# Fitting a minibinder to an HxlR-type helix-turn-helix protein

The surface this binder covers has charged and hydrophobic side chains on helices, a neighbouring patch of strands, and a proline-rich loop. It belongs to a bacterial HTH hxlR-type domain-containing protein. All structures and outcomes here come from computation, and none has been measured.

Target sequence: MQQVPYVCGLAPAIDVISGKWKALLLWAIAEKPCRFGELKRAVPGITEKMLIQHLRELEADGIVHREVFHEIPPKVVYSATELGASLNKALEPLGAWGDAHITEISARRQRKASAISHGSESM

Starting binder, 66 residues: QHESEEERQKRKDEIIELRFYKQLLKEDIEALKGSKLDPKTRRKKEEKYKAQLAYAEEAIRRLEAQ

Co-folded model of the target and the binder:
């Protein structure tokens, strides 16, 4: 964990969910408690190794809770903590913003890429 | 080898869960090497974990053979 002295809360909040998969995992877990296999299906393309790593990091940050039911074989279930649920709620408007604007953002990126290709010599 | 889509998905999920359980057991066994437990207790825990690992491996083999 990297220490950050005096910053606004945005940077550390983003750091908690940094990477390709963590925000999606939190979204899935906050909807309902999930087993490992359910999470792997909920986030297509994630490997088992990456899923294990991200769950450990989210658990260490206090965002998810891992419960082990001692049966044979043991059942392991992940749920959002109170802190994790509050983070997920804080992310909802950002997700809605993404849904509303991603098409325009994508179009702007496409126009910029085309203009760069026509207007400059590659170095 | 004709099974429903629901049965196939359940079997795939169980294999994934067992692989996850195997990984946890391997980590527990590795952690015993650095523990401060007395040798008798360490050996007993290691034997238990290895038995559980063998069970999980056999269960995976059976599911994959279906």
């Amino acid at each position: 964990m990297q220490q950050v002295p005096y910053v606004c809360g945005l940077a550390p909040a983003i750091d908690v969910i940094s990477g390709k998969w963590k925000a999606l995992l939190l979204w899935a877990i906050a909807e309902k408690p999930c087993r490992f296999g359910e999470l792997k299906r909920a986030v297509p393309g994630i490997t088992e190794k990456m899923l294990i790593q991200h769950l450990r990091e989210l658990e260490a940050d206090g965002i998810v809770h891992r419960e082990v039911f001692h049966e044979i074989p043991p059942k392991v279930v992940y749920s959002a903590t109170e802190l994790g649920a509050s983070l997920n709620k804080a992310l909802e408007p950002l997700g809605a913003w993404g849904d509303a604007h991603i098409t325009e953002i994508s179009a702007r990126r496409q126009r910029k890429a085309s203009a760069i290709s026509h207007g400059s010599e590659s170095m | 080898q004709h099974e429903s889509e629901e049965e196939r998905q359940k079997r795939k999920d169980e294999i994934i869960e067992l692989r996850f359980y195997k990984q946890l057991l391997k980590e527990d066994i590795e952690a015993l090497k650095g523990s401060k437990l007395d040798p008798k207790t360490r050996r007993k825990k290691e034997e238990k974990y290895k038995a559980q690992l063998a069970y999980a491996e056999e269960a995976i083999r059976r599911l994959e053979a279906q």

The binder's first helix makes most of the contacts, and its second reaches the loop through Y55. Each mutant is built on the running best, initially the starting design, and compared with it. Edits always refer to binder residues.

## The face of the first helix

Gain, loss or no change from I16E/E17T/E27R?

Prediction: Loss. In the running best, I16 rests on target F36 and K40, E17 pairs with target R35 and hydrogen-bonds to the backbone of F36 and G37, and E27 pairs with target R56. The mutant has no reliable placement. Removing one acid and reversing another's charge plausibly costs both salt bridges.

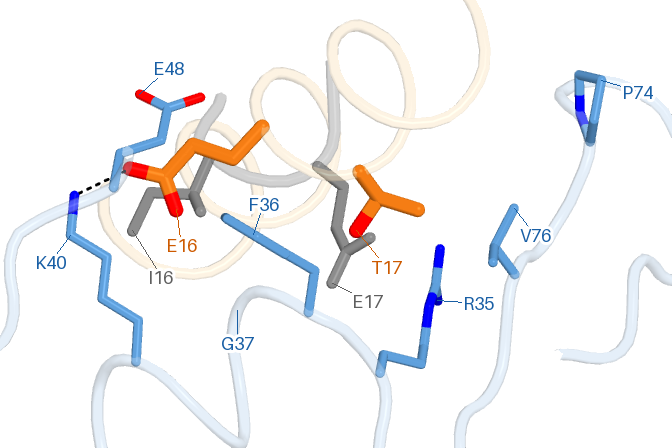
E17T and I16E near target R35, F36, G37 and K40, with old side chains gray, new ones orange and target residues blue. Dashes in these pictures mark polar contacts in a single prediction; only those that persist from model to model count as bonds in the text.

Would the E14D/Y21M/Q23D mutant outcompete the running best for the target?

Prediction: No, plausibly it would lose. E14 only grazes target P73, while Y21 lies against target P73 and P74, and Q23 against target I52. The model cannot place this mutant with confidence. It may miss a flat ring against the prolines, or tolerate a charge beside isoleucine poorly.

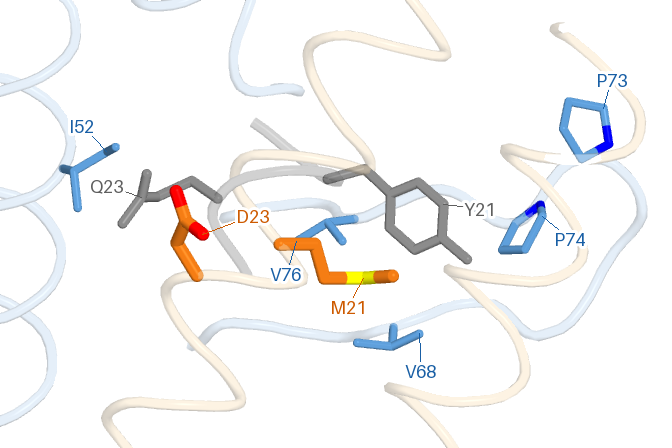
Y21M and Q23D with target I52, P73 and P74.

How does D13W/F20W/Y55M affect recognition of the target?

Prediction: Recognition suffers. D13 forms a salt bridge with target R41, F20 nestles among target F36, I52, V76 and Y78, and Y55 touches target I72. No dependable complex emerges. Tryptophan cannot replace the charge at 13 and may crowd the site at 20.

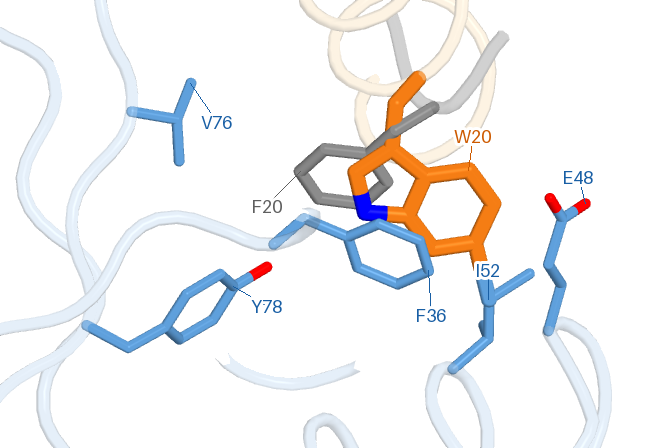
F20W among target F36, I52, V76 and Y78.

Does F20Y/Y21F/Y55L help or harm binding?

Prediction: Neither, really, and the starting design stays. Y20 gives up target V76 but adds a hydrogen bond to target Y78. F21 shifts from target P73 toward V68 and V76, keeping P74. L55 finds no lasting contact, and E17 loses its bond to the target F36 backbone. These gains and losses may cancel.

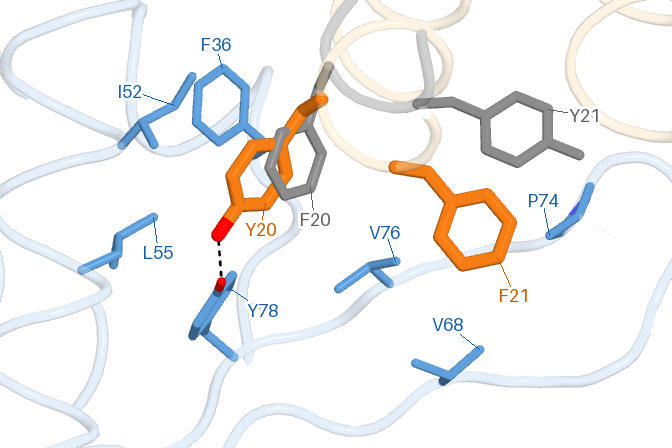
F20Y and Y21F with target F36, I52, V68, P74, V76 and Y78.

## The strands and the flanking charges

Is L24M/E27D a gain, a loss or no change?

Prediction: Essentially no change, so neither edit is kept. L24 leans on target R66, whereas M24 reaches target V76. D27 retains the salt bridge with target R56, suggesting that either acid is long enough.

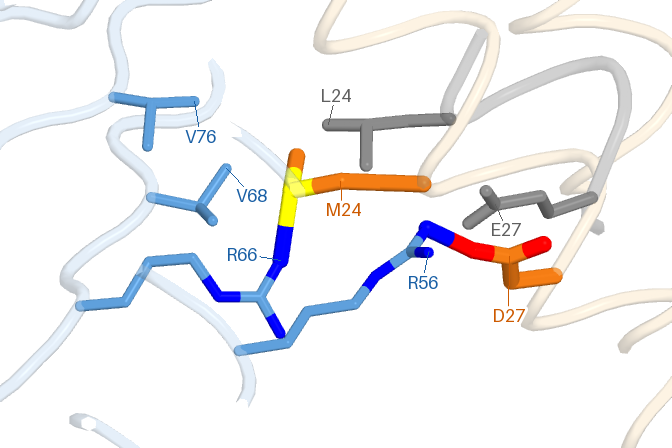
L24M and E27D beside target R56, R66 and V76.

Would R19Y/E27Q beat the running best?

Prediction: No, it would probably lose. R19 pairs with target E48, and E27 with target R56. Both replacements are neutral, and the mutant's position becomes uncertain. The charge pairs probably help to align the helix, though their separate worth is unknown.

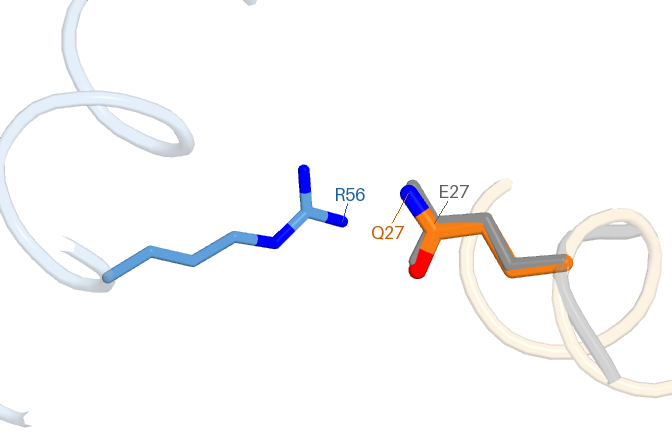
E27Q beside target R56, with the mutant laid onto the earlier design's pose.

## The aromatic patch and the helix beside it

What does R19T/F20L/Y21F do to recognition?

Prediction: It weakens, and no convincing binding mode appears. Threonine cannot keep the salt bridge to target E48, and leucine changes the fit against target F36 and Y78. Y21F has already appeared in a mutant that held level, so suspicion falls more on the other edits.

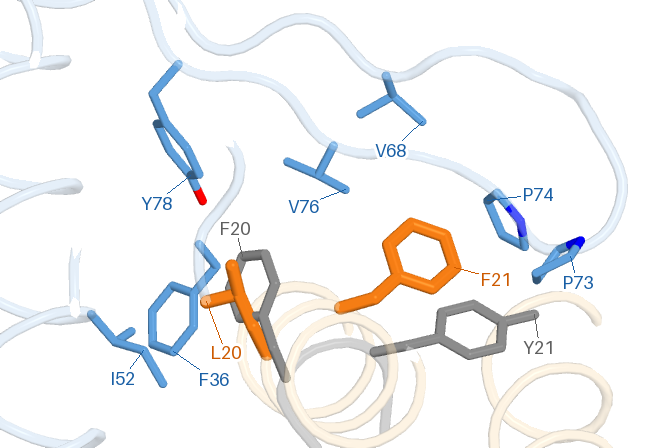
F20L and Y21F with target F36, I52, P73, P74 and Y78.

Plainly put, does F20Y/Y21E help or harm?

Prediction: It harms, leaving the docking unresolved. Tyrosine at 20 was tolerated alongside F21 and L55, which points toward Y21E. That edit exchanges a ring lying on target P73 and P74 for a charge those prolines cannot complement.

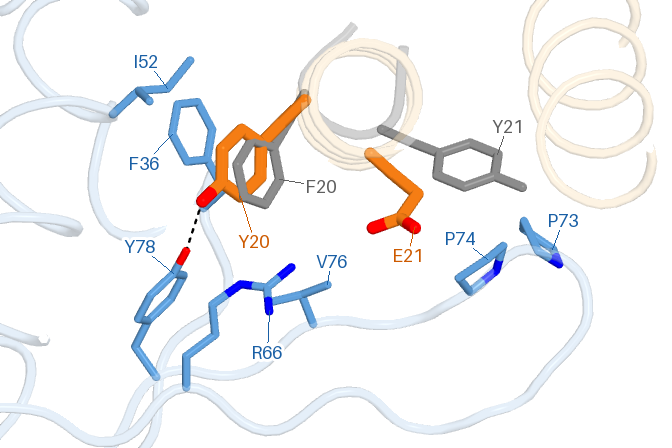
F20Y and Y21E near target F36, P73, P74 and Y78.

Gain, loss or no change from E17I/L24S?

Prediction: Loss, with no trustworthy placement. Isoleucine can reproduce neither the E17 salt bridge to target R35 nor its side-chain hydrogen bonding. Serine offers less surface than L24 to target R66. Either could be responsible.

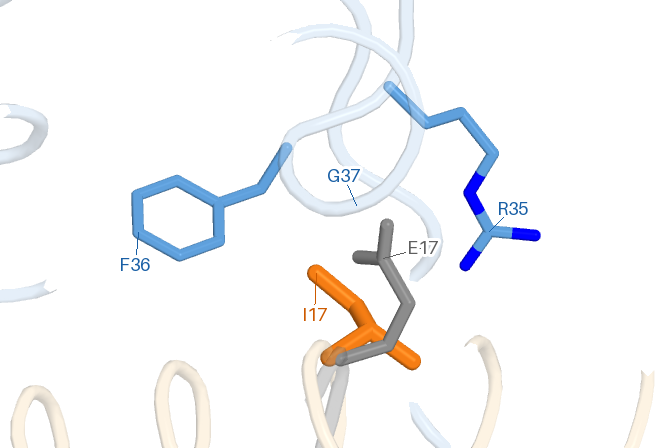
E17I by target R35, F36 and G37, with the mutant laid onto the earlier design's pose.

Would E17D/F20N outcompete the running best?

Prediction: Yes, by a wide margin, and it becomes the running best. D17 keeps the salt bridge to target R35 and the bond to the G37 backbone, while losing contact with F36. N20 gives up much of the phenylalanine's packing, but still touches target F36 and hydrogen-bonds to target Y78.

Elsewhere, I16 gains target E48, Y21 gains target V68, and L18 moves from target P73 to P74. The shorter side chains may let the helix settle more snugly, though neither edit can be credited alone.

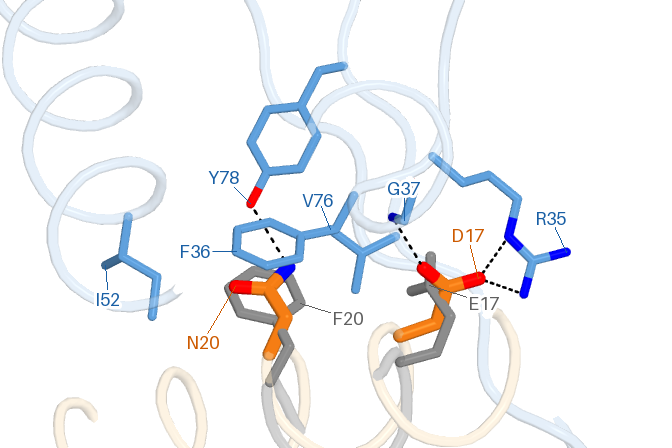
F20N and E17D with target R35, F36, G37 and Y78.

## The proline loop and the ends of the interface

How is recognition affected by L18Y/L24D?

Prediction: It suffers badly. L18 lies on target P74, and L24 now touches target R66 and V76. The mutant has no well-defined position. Tyrosine may be too bulky by the loop, and aspartate, despite the nearby arginine, removes hydrophobic cover from the valine.

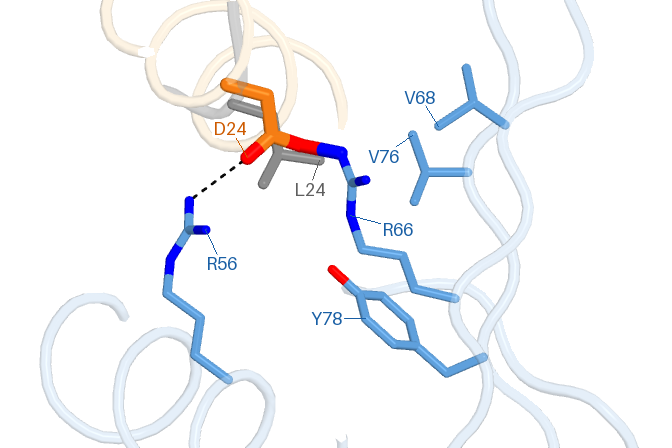
L24D beside target R66, V68 and V76.

Does Y21F/Q23M/Y55F help binding or harm it?

Prediction: It harms. In the running best, Y21 touches target V68, H70, P74 and V76 and hydrogen-bonds to H70. F21 keeps only P74 and V76, and binder Q52 also slips off H70. M23 still meets target I52, and F55 still meets target I72, P73 and P74. The missing hydroxyl at 21 is a reasonable suspect, since H70 has become its partner.

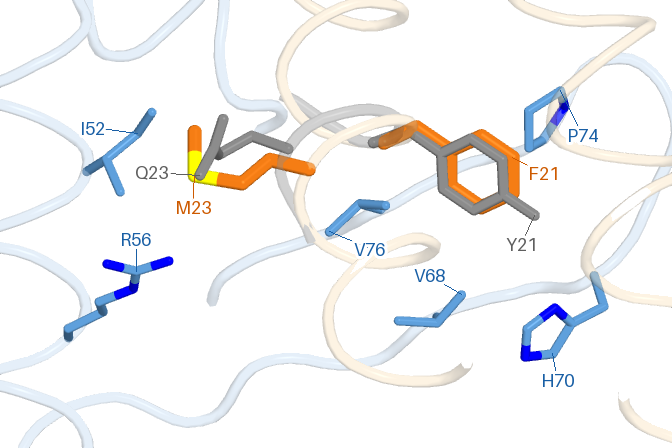
Y21F and Q23M with target I52, V68, H70, P74 and V76.

Does D13E/Y55Q bring a gain, a loss or no change?

Prediction: No real change, and the running best stands. E13 keeps the salt bridge to target R41 and adds packing against G37 and R41. Q55 lets go of the loop, while Y21 and binder Q52 lose their hydrogen bonds to target H70. The added packing may offset this, so the H70 bonds do not look indispensable.

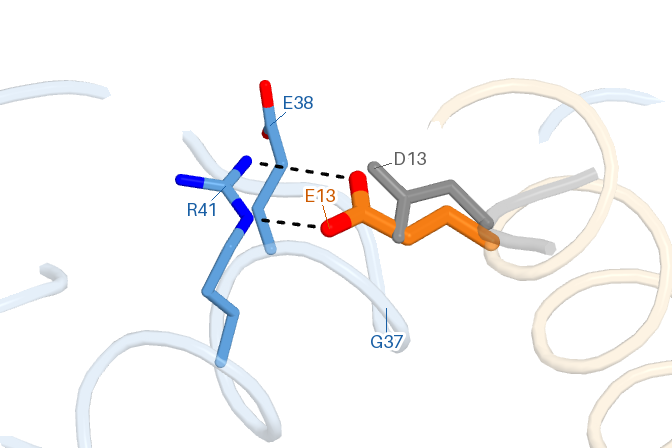
D13E near target G37 and R41.

Would I16A/D28Y beat the running best?

Prediction: Yes, plausibly it would, and both edits carry forward. A16 keeps target F36 but leaves K40 and E48. Y28 reaches target H70, where D28 had no lasting partner. D13 also gains target G37, and D17 bonds to the target F36 backbone. Alanine may allow a closer approach, or the new ring may supply the benefit.

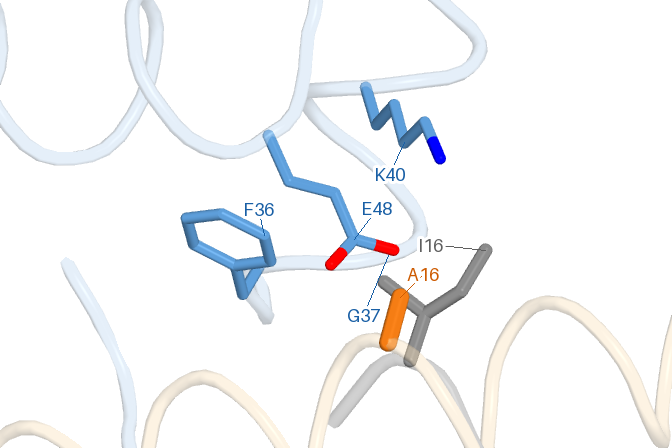
I16A with target F36, G37, K40 and E48.

## The helix backbone and its polar anchors

What is the effect of D17E/L24P on recognition?

Prediction: It suffers greatly. E17 keeps only the bond to the target G37 backbone, losing R35 and F36, and P24 keeps target R66 but loses V76. The backbones of N20 and Y21 now bond to R66, while Q9 leaves target R41, D13 leaves target G37, and Y21 loses its bond to target H70. Proline probably distorts the helix, so the longer acid cannot be judged separately.

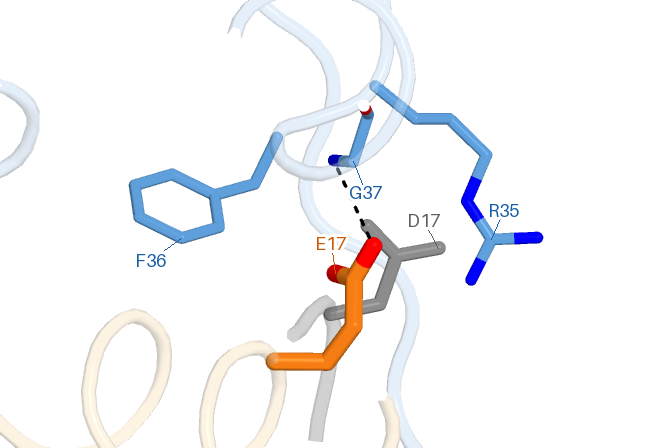
D17E beside target R35, F36 and G37.

Is N20P/Y55F a help or a harm?

Prediction: A severe harm, with no credible complex. Proline cannot make the N20 hydrogen bond to target Y78 and tends to break helices. It is the likelier cause, since F55 preserved the loop contacts in an earlier mutant.

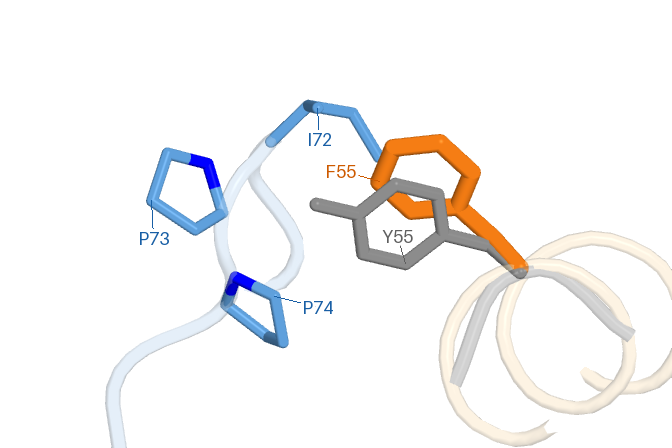
Y55F by target I72, P73 and P74, with the mutant laid onto the earlier design's pose.

Gain, loss or no change from D17R/E27Y?

Prediction: A large loss, and the placement is again uncertain. The acids that pair with target R35 and R56 both disappear. Arginine at 17 would also face a like charge, at a backbone site suited to a hydrogen-bond acceptor.

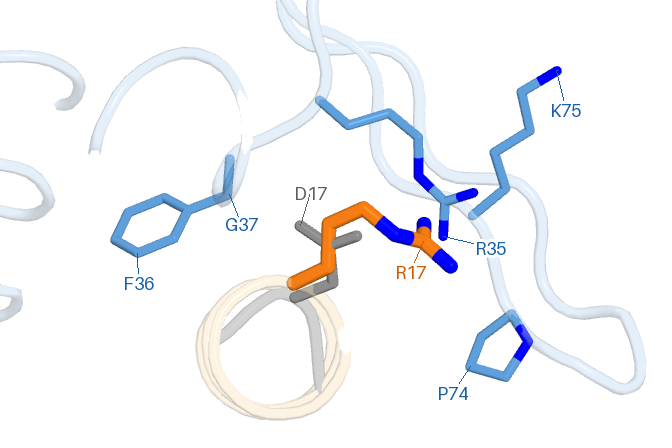
D17R near target R35, F36 and G37, with the mutant laid onto the earlier design's pose.

Would L24I/E27D/Q52R outcompete the running best?

Prediction: Yes, plausibly, and it takes over as the running best. I24 adds target V68 to the R66 and V76 contacts of leucine, and D27 keeps its salt bridge with target R56. Binder R52 rests against target H70, which glutamine only brushed, while Y55 loses target P73. Fuller packing at 24 or 52 may explain the gain, but no edit is isolated.

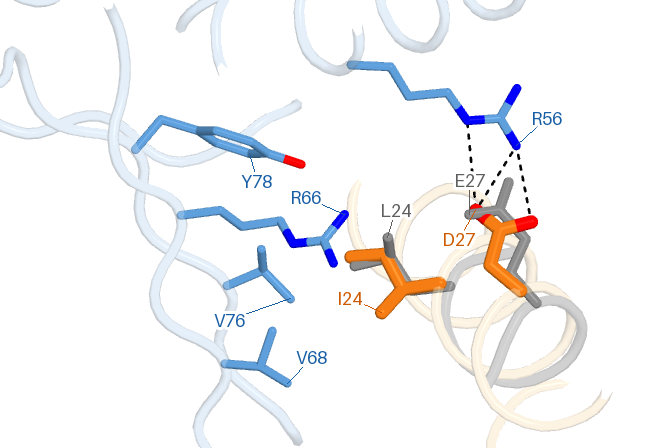
L24I and E27D with target R56, R66, V68 and V76.

## What this target wants from a binder

The best design overall carries I16A/E17D/F20N/L24I/E27D/D28Y/Q52R. It has a confidently modelled interface and is predicted to bind far better than the start.

Final binder: QHESEEERQKRKDEIADLRNYKQILKDYIEALKGSKLDPKTRRKKEEKYKARLAYAEEAIRRLEAQ

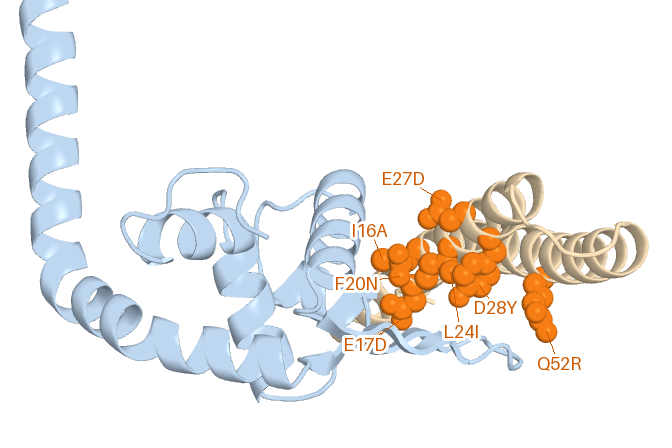
The whole final complex, with the target pale blue, the binder pale orange and side chains that differ from the start as orange spheres.

The predictions favor an unbroken first helix with complementary charges: acids at binder positions 13, 17 and 27 for target R41, R35 and R56, and arginine at 19 for target E48. Either acid seems workable at 13 and 27. At 17, the favored aspartate also bonds to the backbone of target F36 and G37.

Beside target F36, they favor compact side chains, with alanine at 16 and an asparagine at 20 that bonds to target Y78. Tyrosine at 21 and isoleucine at 24 cover target V68 and V76, and Q23 meets target I52. Binder L18, Y21, R52 and Y55 line the target loop from H70 to P74. Y28 is retained, but its contact is absent from the final interface, so its role is uncertain.

The predictions disfavor proline within the helix, neutralizing or reversing the paired charges, and acids at 21 or 24. Because every mutant combines edits, these preferences are inferences about side chains working together.